The target was a JAB domain-containing protein from Arcobacteraceae.

Target sequence: MNKFKFDIKNLKVYISEELKQNLLTFRQFEFDNERGGVILGKLYPQDNTIEITHFFEGRLLESSEYGLELDIDYLQDNIEHIWEESNGLITYLGDWHTHPQQCAEPSFIDLKTFFLNYYKSKVQQNVLLYLILGRKEHWFKSFNGLKFYKINILGRRK

Starting minibinder sequence: MKDYYNYFFSFIKDFYDENPGGFDLEEAEKKIDENEEELKKYYEAGDIEKVLEKLLELLEEAQ

Folding the sequences together gives this model.
Amino acid sequence: MNKFKFDIKNLKVYISEELKQNLLTFRQFEFDNERGGVILGKLYPQDNTIEITHFFEGRLLESSEYGLELDIDYLQDNIEHIWEESNGLITYLGDWHTHPQQCAEPSFIDLKTFFLNYYKSKVQQNVLLYLILGRKEHWFKSFNGLKFYKINILGRRK
Amino acid sequence: MKDYYNYFFSFIKDFYDENPGGFDLEEAEKKIDENEEELKKYYEAGDIEKVLEKLLELLEEAQ
Repeated sequence: MNKFKFDIKNLKVYISEELKQNLLTFRQFEFDNERGGVILGKLYPQDNTIEITHFFEGRLLESSEYGLELDIDYLQDNIEHIWEESNGLITYLGDWHTHPQQCAEPSFIDLKTFFLNYYKSKVQQNVLLYLILGRKEHWFKSFNGLKFYKINILGRRK
Repeated sequence: MKDYYNYFFSFIKDFYDENPGGFDLEEAEKKIDENEEELKKYYEAGDIEKVLEKLLELLEEAQ
């Protein structure tokens, strides 16, 4: 049972402009190898809000233009370290990776991986975020274990 | 209609909507029918992970 329950249809996601710009530096162009990693951030269940604080790149075991395998132990060690240093405030939110196309769309393998990852992940919240970074348009969804939902990305809070 | 069929067919339609043309919808529905007893067993046991793993296998076969 999840300790933190979000209303996924009305979920708000914040990401700083600085972090958005850093994210664009990961874009995969033609003949570049796929990149990927984890999304980290803070949970605000009282406000039905998730704040993304990191797009952390994983360590490669294998990468090609069409596929990526990451060192899971490396990722978990870094997630745990950040979680400990933040006194449990920054936690695992989901995964990101790149596609070389202008408009990112998930493959069958991507969707299979997202579904299976949700049930293998030991998180306190009932949602995960999945991002596929394209060159111009990205595929960015929240997932509750059954359905993908459009993310309402809020801009800068003033 | 049986509750577990609604779950299975909703799953494949939602999956297809995110990856249109990634598999044959009619073949996937046929494979669910052919594997109803196994899927029903997992569903009624509340083993959603096994339901999901089996459904994904059937979609993969319908590519």

All structures and binding effects reported here were computed, and none was measured.

The p.Glu60Asp mutant was expected to bind far less tightly than the template, the best design so far and initially the starting sequence. Glu60, in binder helix 3, had rested against target Phe108 and formed a salt bridge with target Lys112. The mutant could not be placed reliably on the target. Aspartate keeps the charge but is one methylene shorter, so it may have lacked the reach for these contacts.

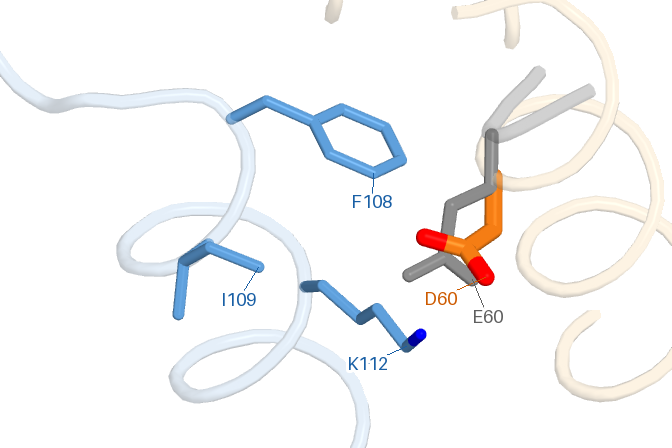
Mutation p.Glu60Asp beside target Phe108, Ile109 and Lys112, with the old side chain in gray, the new one in orange and target residues in blue. Only one of the repeated predictions is pictured each time, with dashes for its possible hydrogen bonds; some don't hold up in repeat predictions, and the text doesn't count them.

Under p.Phe15Tyr, predicted binding was much worse, and the binding mode became uncertain. Phe15, in binder helix 1, had nestled among target Phe108, Leu111, Lys112 and Phe115. The added hydroxyl was probably hard to accommodate in this largely nonpolar site.

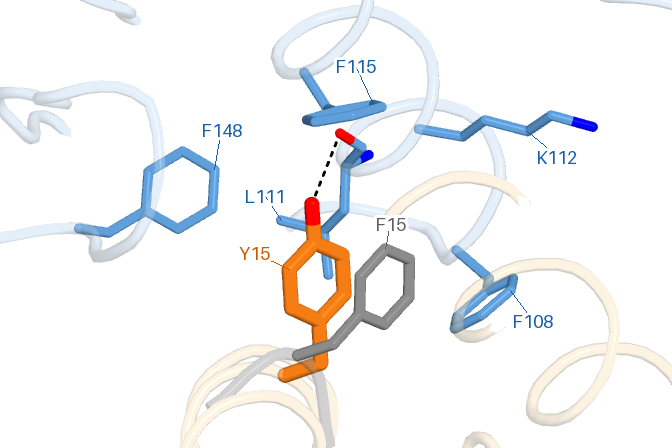
Mutation p.Phe15Tyr among target Phe108, Leu111, Lys112, Phe115 and Phe148.

Computed binding placed p.Glu60Gln below the template, again without a dependable bound arrangement. Glutamine matches glutamate in length but cannot form a salt bridge with target Lys112. Together with the larger predicted loss for aspartate, this suggested that both reach and charge mattered.

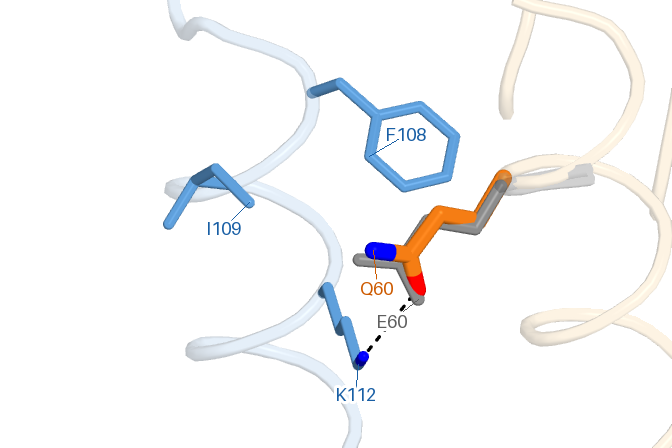
Mutation p.Glu60Gln near target Phe108, Ile109 and Lys112.

According to the model, p.Phe11Ile/p.Leu52Trp/p.Leu59Phe decreased binding. Ile11 in helix 1 preserved the contact with target Phe115, and Phe59 in helix 3 preserved that with target Phe108. Trp52, also in helix 3, still met target Phe115 and Tyr119, while adding a hydrogen bond to Tyr119 and contacts with Gly145 and Leu146. The contacts did not explain the decline, and no single mutation could be held responsible.

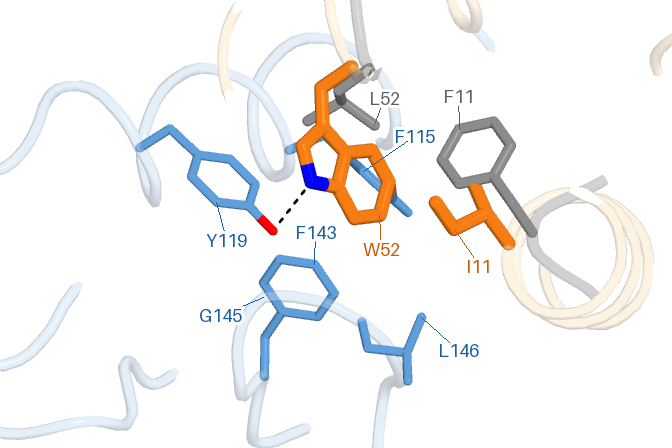
Mutations p.Leu52Trp and p.Phe11Ile with target Phe115, Tyr119, Phe143, Gly145 and Leu146.

The binder bearing p.Glu60Lys was predicted to engage the target far less tightly than the template, and its position was poorly defined. Reversing the charge presumably replaced attraction to target Lys112 with repulsion.

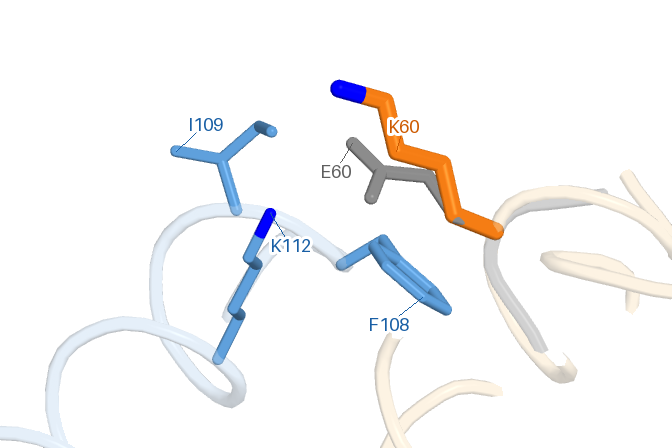
Mutation p.Glu60Lys, overlaid on the template's pose, near target Phe108, Ile109 and Lys112.

The p.Glu60Phe mutant was expected to bind much more weakly than the template. No credible complex emerged. Although an aromatic ring could in principle pack against target Phe108, it offered no charge for Lys112 and may have been too bulky.

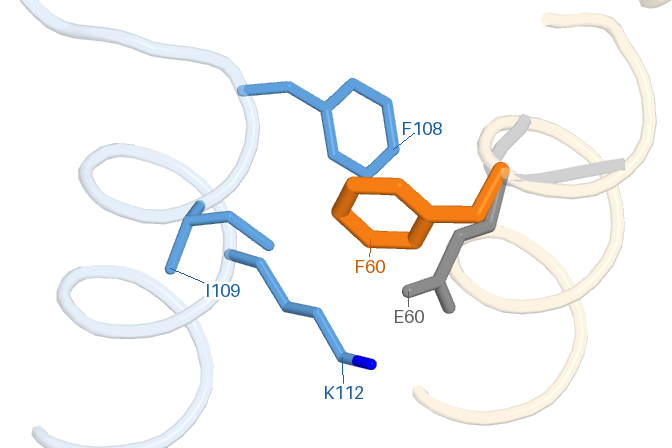
Mutation p.Glu60Phe, superimposed on the template's pose, near target Phe108, Ile109 and Lys112.

Under p.Ser10Glu, predicted binding was better. Ser10, in helix 1, had made no consistent contact with the target, whereas the longer glutamate grazed target Leu146. That contact alone explained little, but a negative charge near the neighboring target Lys147 may have helped. This mutant became the template.

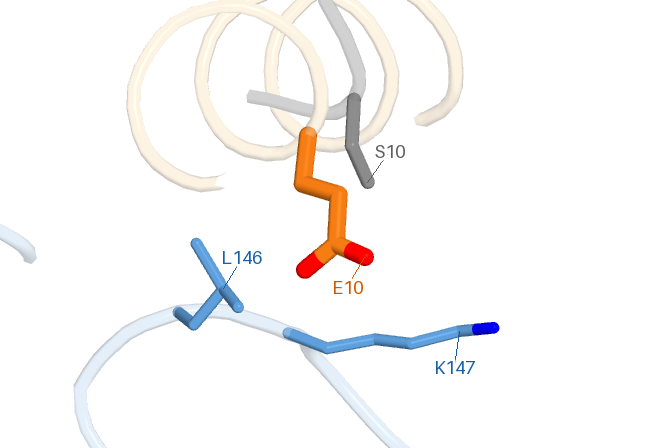
Mutation p.Ser10Glu beside target Leu146 and Lys147.

Modelled binding put p.Leu52Ile above the template. Both side chains lay against target Phe115 and Tyr119, so no new partner accounted for the gain. Isoleucine branches closer to the backbone and may have fitted these rings better. The mutation was carried forward with Glu10.

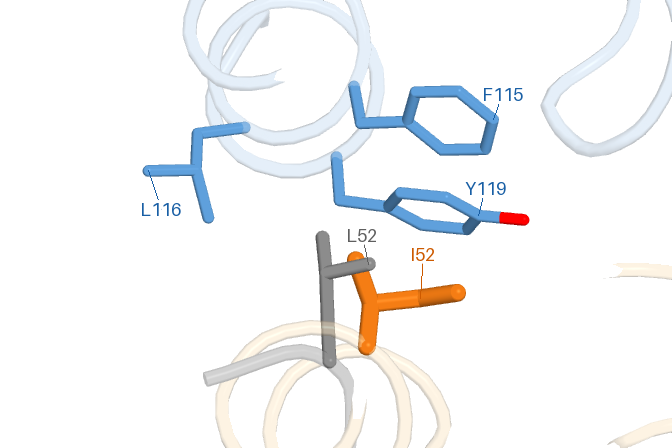
Mutation p.Leu52Ile with target Phe115, Leu116 and Tyr119.

In the model, p.Tyr7Pro/p.Phe15Leu/p.Leu56Pro greatly decreased binding and left the complex unresolved. In the template, Tyr7 had brushed target Tyr119, Phe15 had contacted target Phe108, Leu111 and Phe115, and Leu56 had met target Lys112 and Leu116. The prolines could have distorted helices 1 and 3, and leucine may have underfilled the Phe15 site, but these effects were not separable.

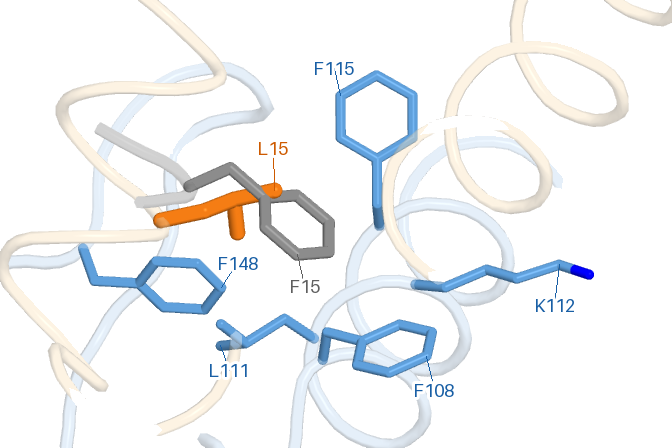
Mutation p.Phe15Leu among target Phe108, Leu111, Lys112, Phe115 and Phe148.

The binder carrying p.Asp14Gly/p.Glu53Tyr/p.Leu59Tyr was predicted to hold the target much less tightly than the template. Asp14, in helix 1, had leaned on target Lys147, whereas glycine only skimmed target residues 146 to 148. In helix 3, Tyr53 traded a salt bridge with target Lys120 for a hydrogen bond and contact with Leu116, while Tyr59 stayed on target Phe108.

Elsewhere, binder Tyr7 gained a hydrogen bond to target Tyr119 and binder Glu18 gained packing on target Trp139, but binder Ile52 lost target Phe115. The lost interactions and the flexibility of glycine within a helix may have outweighed the additions.

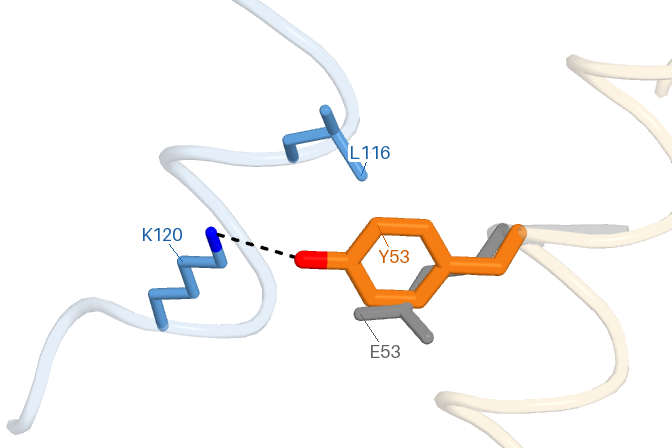
Mutation p.Glu53Tyr beside target Leu116 and Lys120.

The p.Glu10Gln/p.Glu18Lys/p.Glu60Asp mutant was expected to bind far more weakly than the template, and no reliable pose was obtained. Glu10 had by then rested on target Leu146. Glu18, in helix 1, had contacted target Leu111 and Phe148, accepted a hydrogen bond from Trp139 and paired with Lys141, which a lysine would probably repel. However, shortening Glu60 had already caused a large predicted loss alone, so the cost of the other mutations was unknown.

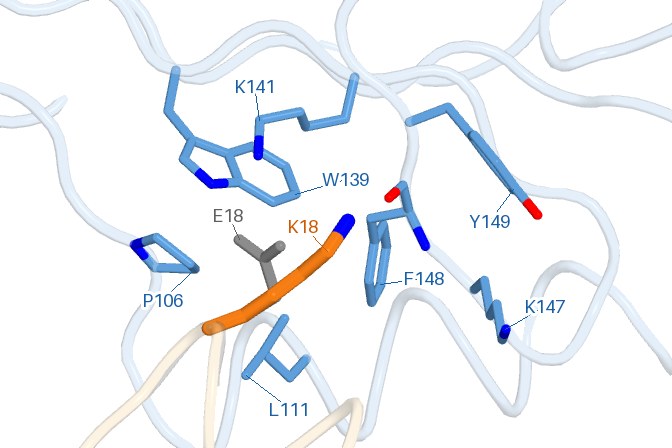
Mutation p.Glu18Lys, laid over the template's pose, near target Leu111, Trp139, Lys141 and Phe148.

Under p.Glu18Ile/p.Glu53Asp/p.Leu56Gln, computed binding was far worse, with no trustworthy placement of the binder. Isoleucine could not reproduce the polar bonds of Glu18 to target Trp139 and Lys141. Asp53 shortened the partner of target Lys120, and Gln56 put a polar group where leucine had met target Lys112 and Leu116. Any of these could have contributed.

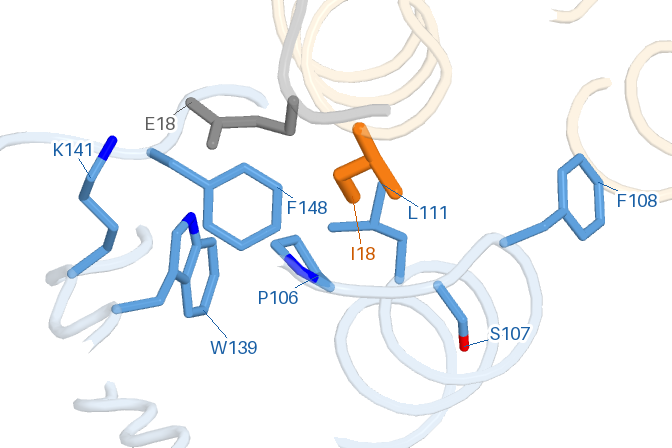
Mutation p.Glu18Ile, overlaid on the template's pose, near target Leu111, Trp139, Lys141 and Phe148.

Predicted binding ranked p.Leu59Met below the template. Methionine maintained the contact with target Phe108, but Asn19, in the binder loop after helix 1, lost its packing against target Leu111. The unbranched, more flexible side chain may have supported this part of the interface less well.

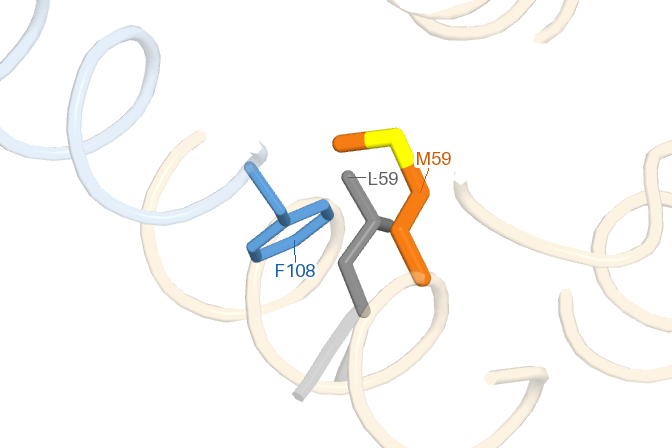
Mutation p.Leu59Met beside target Phe108.

According to the model, p.Asp14Leu/p.Glu18Ile/p.Gln63Trp sharply reduced binding, and the bound orientation was unclear. The mutations removed an acid next to target Lys147, eliminated the polar bonds to target Trp139 and Lys141, and enlarged the C-terminal residue that had touched target Phe108. Loss of Glu18 was again a plausible cause, though it was not tested alone.

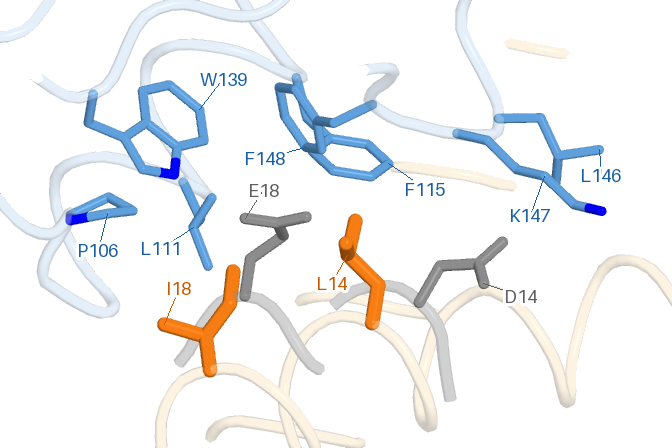
Mutations p.Glu18Ile and p.Asp14Leu with target Leu111, Phe115, Trp139, Leu146, Lys147 and Phe148.

The binder with p.Asn19Asp/p.Ile48Phe/p.Glu49Ala was predicted to engage the target far less tightly than the template and had no well-defined pose. Asn19 had touched target Leu111 and hydrogen-bonded to the backbone of target Pro106, a bond that aspartate could not donate. In helix 3, Ile48 and Glu49 had both contacted target Tyr119, and Glu49 had paired with Lys120. Lost polar bonds or crowding by Phe48 may have been responsible.

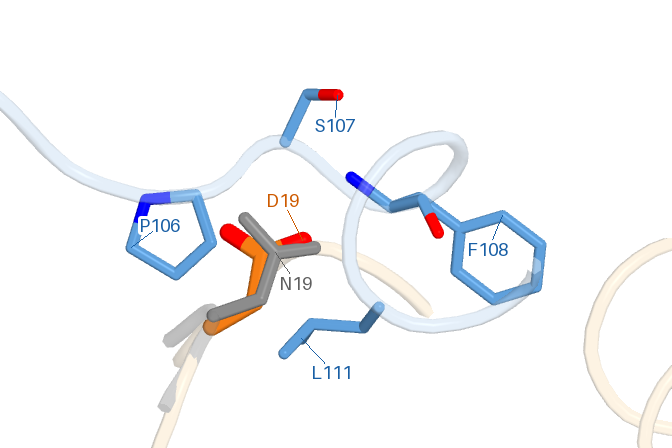
Mutation p.Asn19Asp near target Pro106, Ser107, Phe108 and Leu111.

The p.Asp14Thr/p.Ile52Met/p.Leu56Phe mutant was expected to bind more tightly than the template. Thr14 exchanged the contact with target Lys147 for packing against Phe115, Leu146 and Phe148, and hydrogen-bonded to the Leu146 backbone. Met52 kept target Phe115 and Tyr119, while Phe56 added Phe115 to the existing contacts with target Lys112 and Leu116. Binder Glu18 also gained packing on target Trp139, although binder Asn19 lost that on target Leu111.

Fuller enclosure of Phe115 and the new backbone bond probably helped, but individual contributions were not isolated. All three mutations entered the template.

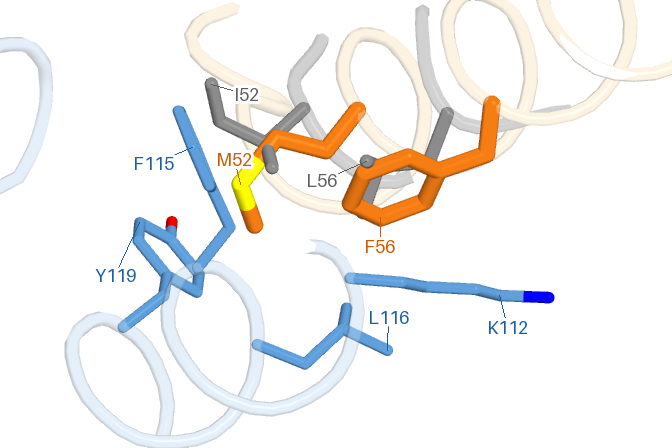
Mutations p.Leu56Phe and p.Ile52Met with target Lys112, Phe115, Leu116 and Tyr119.

Under p.Glu18Arg/p.Ile48Gly/p.Glu60Phe, modelled binding was much worse, and no convincing complex was found. Arg18 put a positive charge where glutamate had paired with target Lys141, Gly48 removed the side chain that met target Tyr119, and Phe60 gave up the salt bridge to target Lys112. The last of these had been strongly unfavorable alone and might have sufficed.

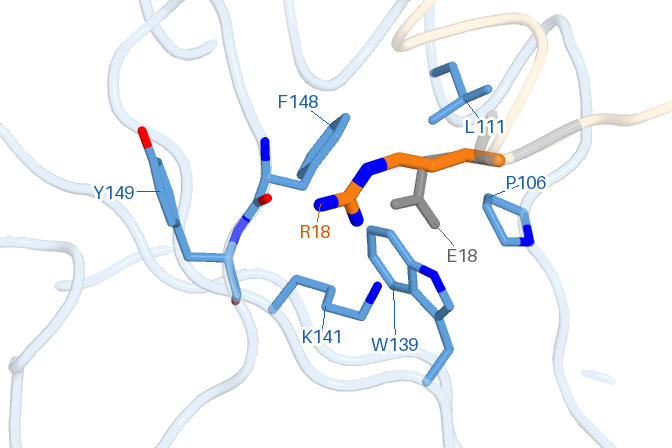
Mutation p.Glu18Arg, superimposed on the template's pose, near target Leu111, Trp139, Lys141 and Phe148.

Computed binding placed p.Asn19Ala below the template. Asn19 had made only glancing contacts with target Pro106, Ser107, Phe108 and Leu111, of which alanine retained Pro106 and Leu111. Binder Glu49 also lost its packing on target Tyr119. These changes were modest, and asparagine may additionally have helped to shape the binder loop.

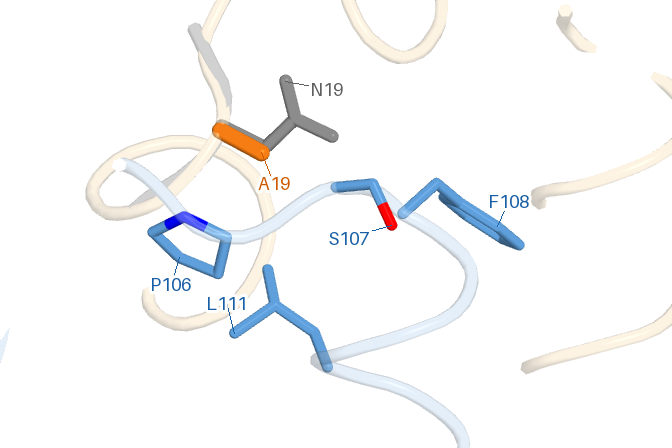
Mutation p.Asn19Ala near target Pro106, Ser107, Phe108 and Leu111.

The best design overall was therefore p.Ser10Glu/p.Asp14Thr/p.Leu52Met/p.Leu56Phe, numbered from the starting sequence. It was predicted to bind far better than the start, and its interface was modelled with confidence.

Final sequence: MKDYYNYFFEFIKTFYDENPGGFDLEEAEKKIDENEEELKKYYEAGDIEKVMEKLFELLEEAQ

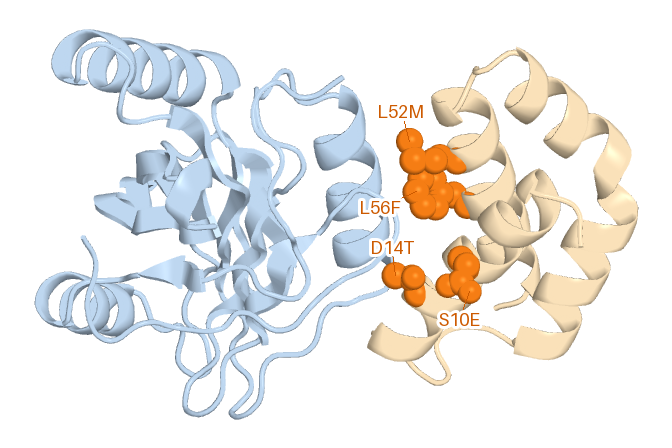
The final complex, with the target in pale blue, the binder in pale orange and side chains that differ from the start as orange spheres.

The predictions favored nonpolar packing by binder helices 1 and 3 along the target's helical surface from Phe108 to Tyr119. Binder Phe11, Thr14, Phe15, Met52 and Phe56 surrounded target Phe115, while binder Phe15, Phe23 and Leu59 covered target Phe108, and binder Ile48, Glu49 and Met52 met target Tyr119. Phenylalanine was preferred to tyrosine at position 15, and leucine to methionine at 59. Position 52 suited a medium-sized hydrophobic residue, although support for Met52, as for Thr14 and Phe56, came only from their combination.

Around this core, the predictions favored glutamates facing target lysines: Glu60 with Lys112, Glu18 with Lys141 and Trp139, and Glu10, which in the final model paired with Lys147. The evidence was strongest at position 60, where shorter, neutral, positive and aromatic replacements all lowered predicted binding. Glu18 was replaced only alongside other residues, but each such mutant fared far worse. The target loop at Leu146 accommodated packing by binder Tyr7, Glu10 and Phe11 and a backbone hydrogen bond from the small, polar Thr14.

The predictions argued against removing or reversing these negative charges, trimming Asn19 to alanine and, less directly, placing proline or glycine in the interface helices. Additional contacts alone did not ensure better predicted binding.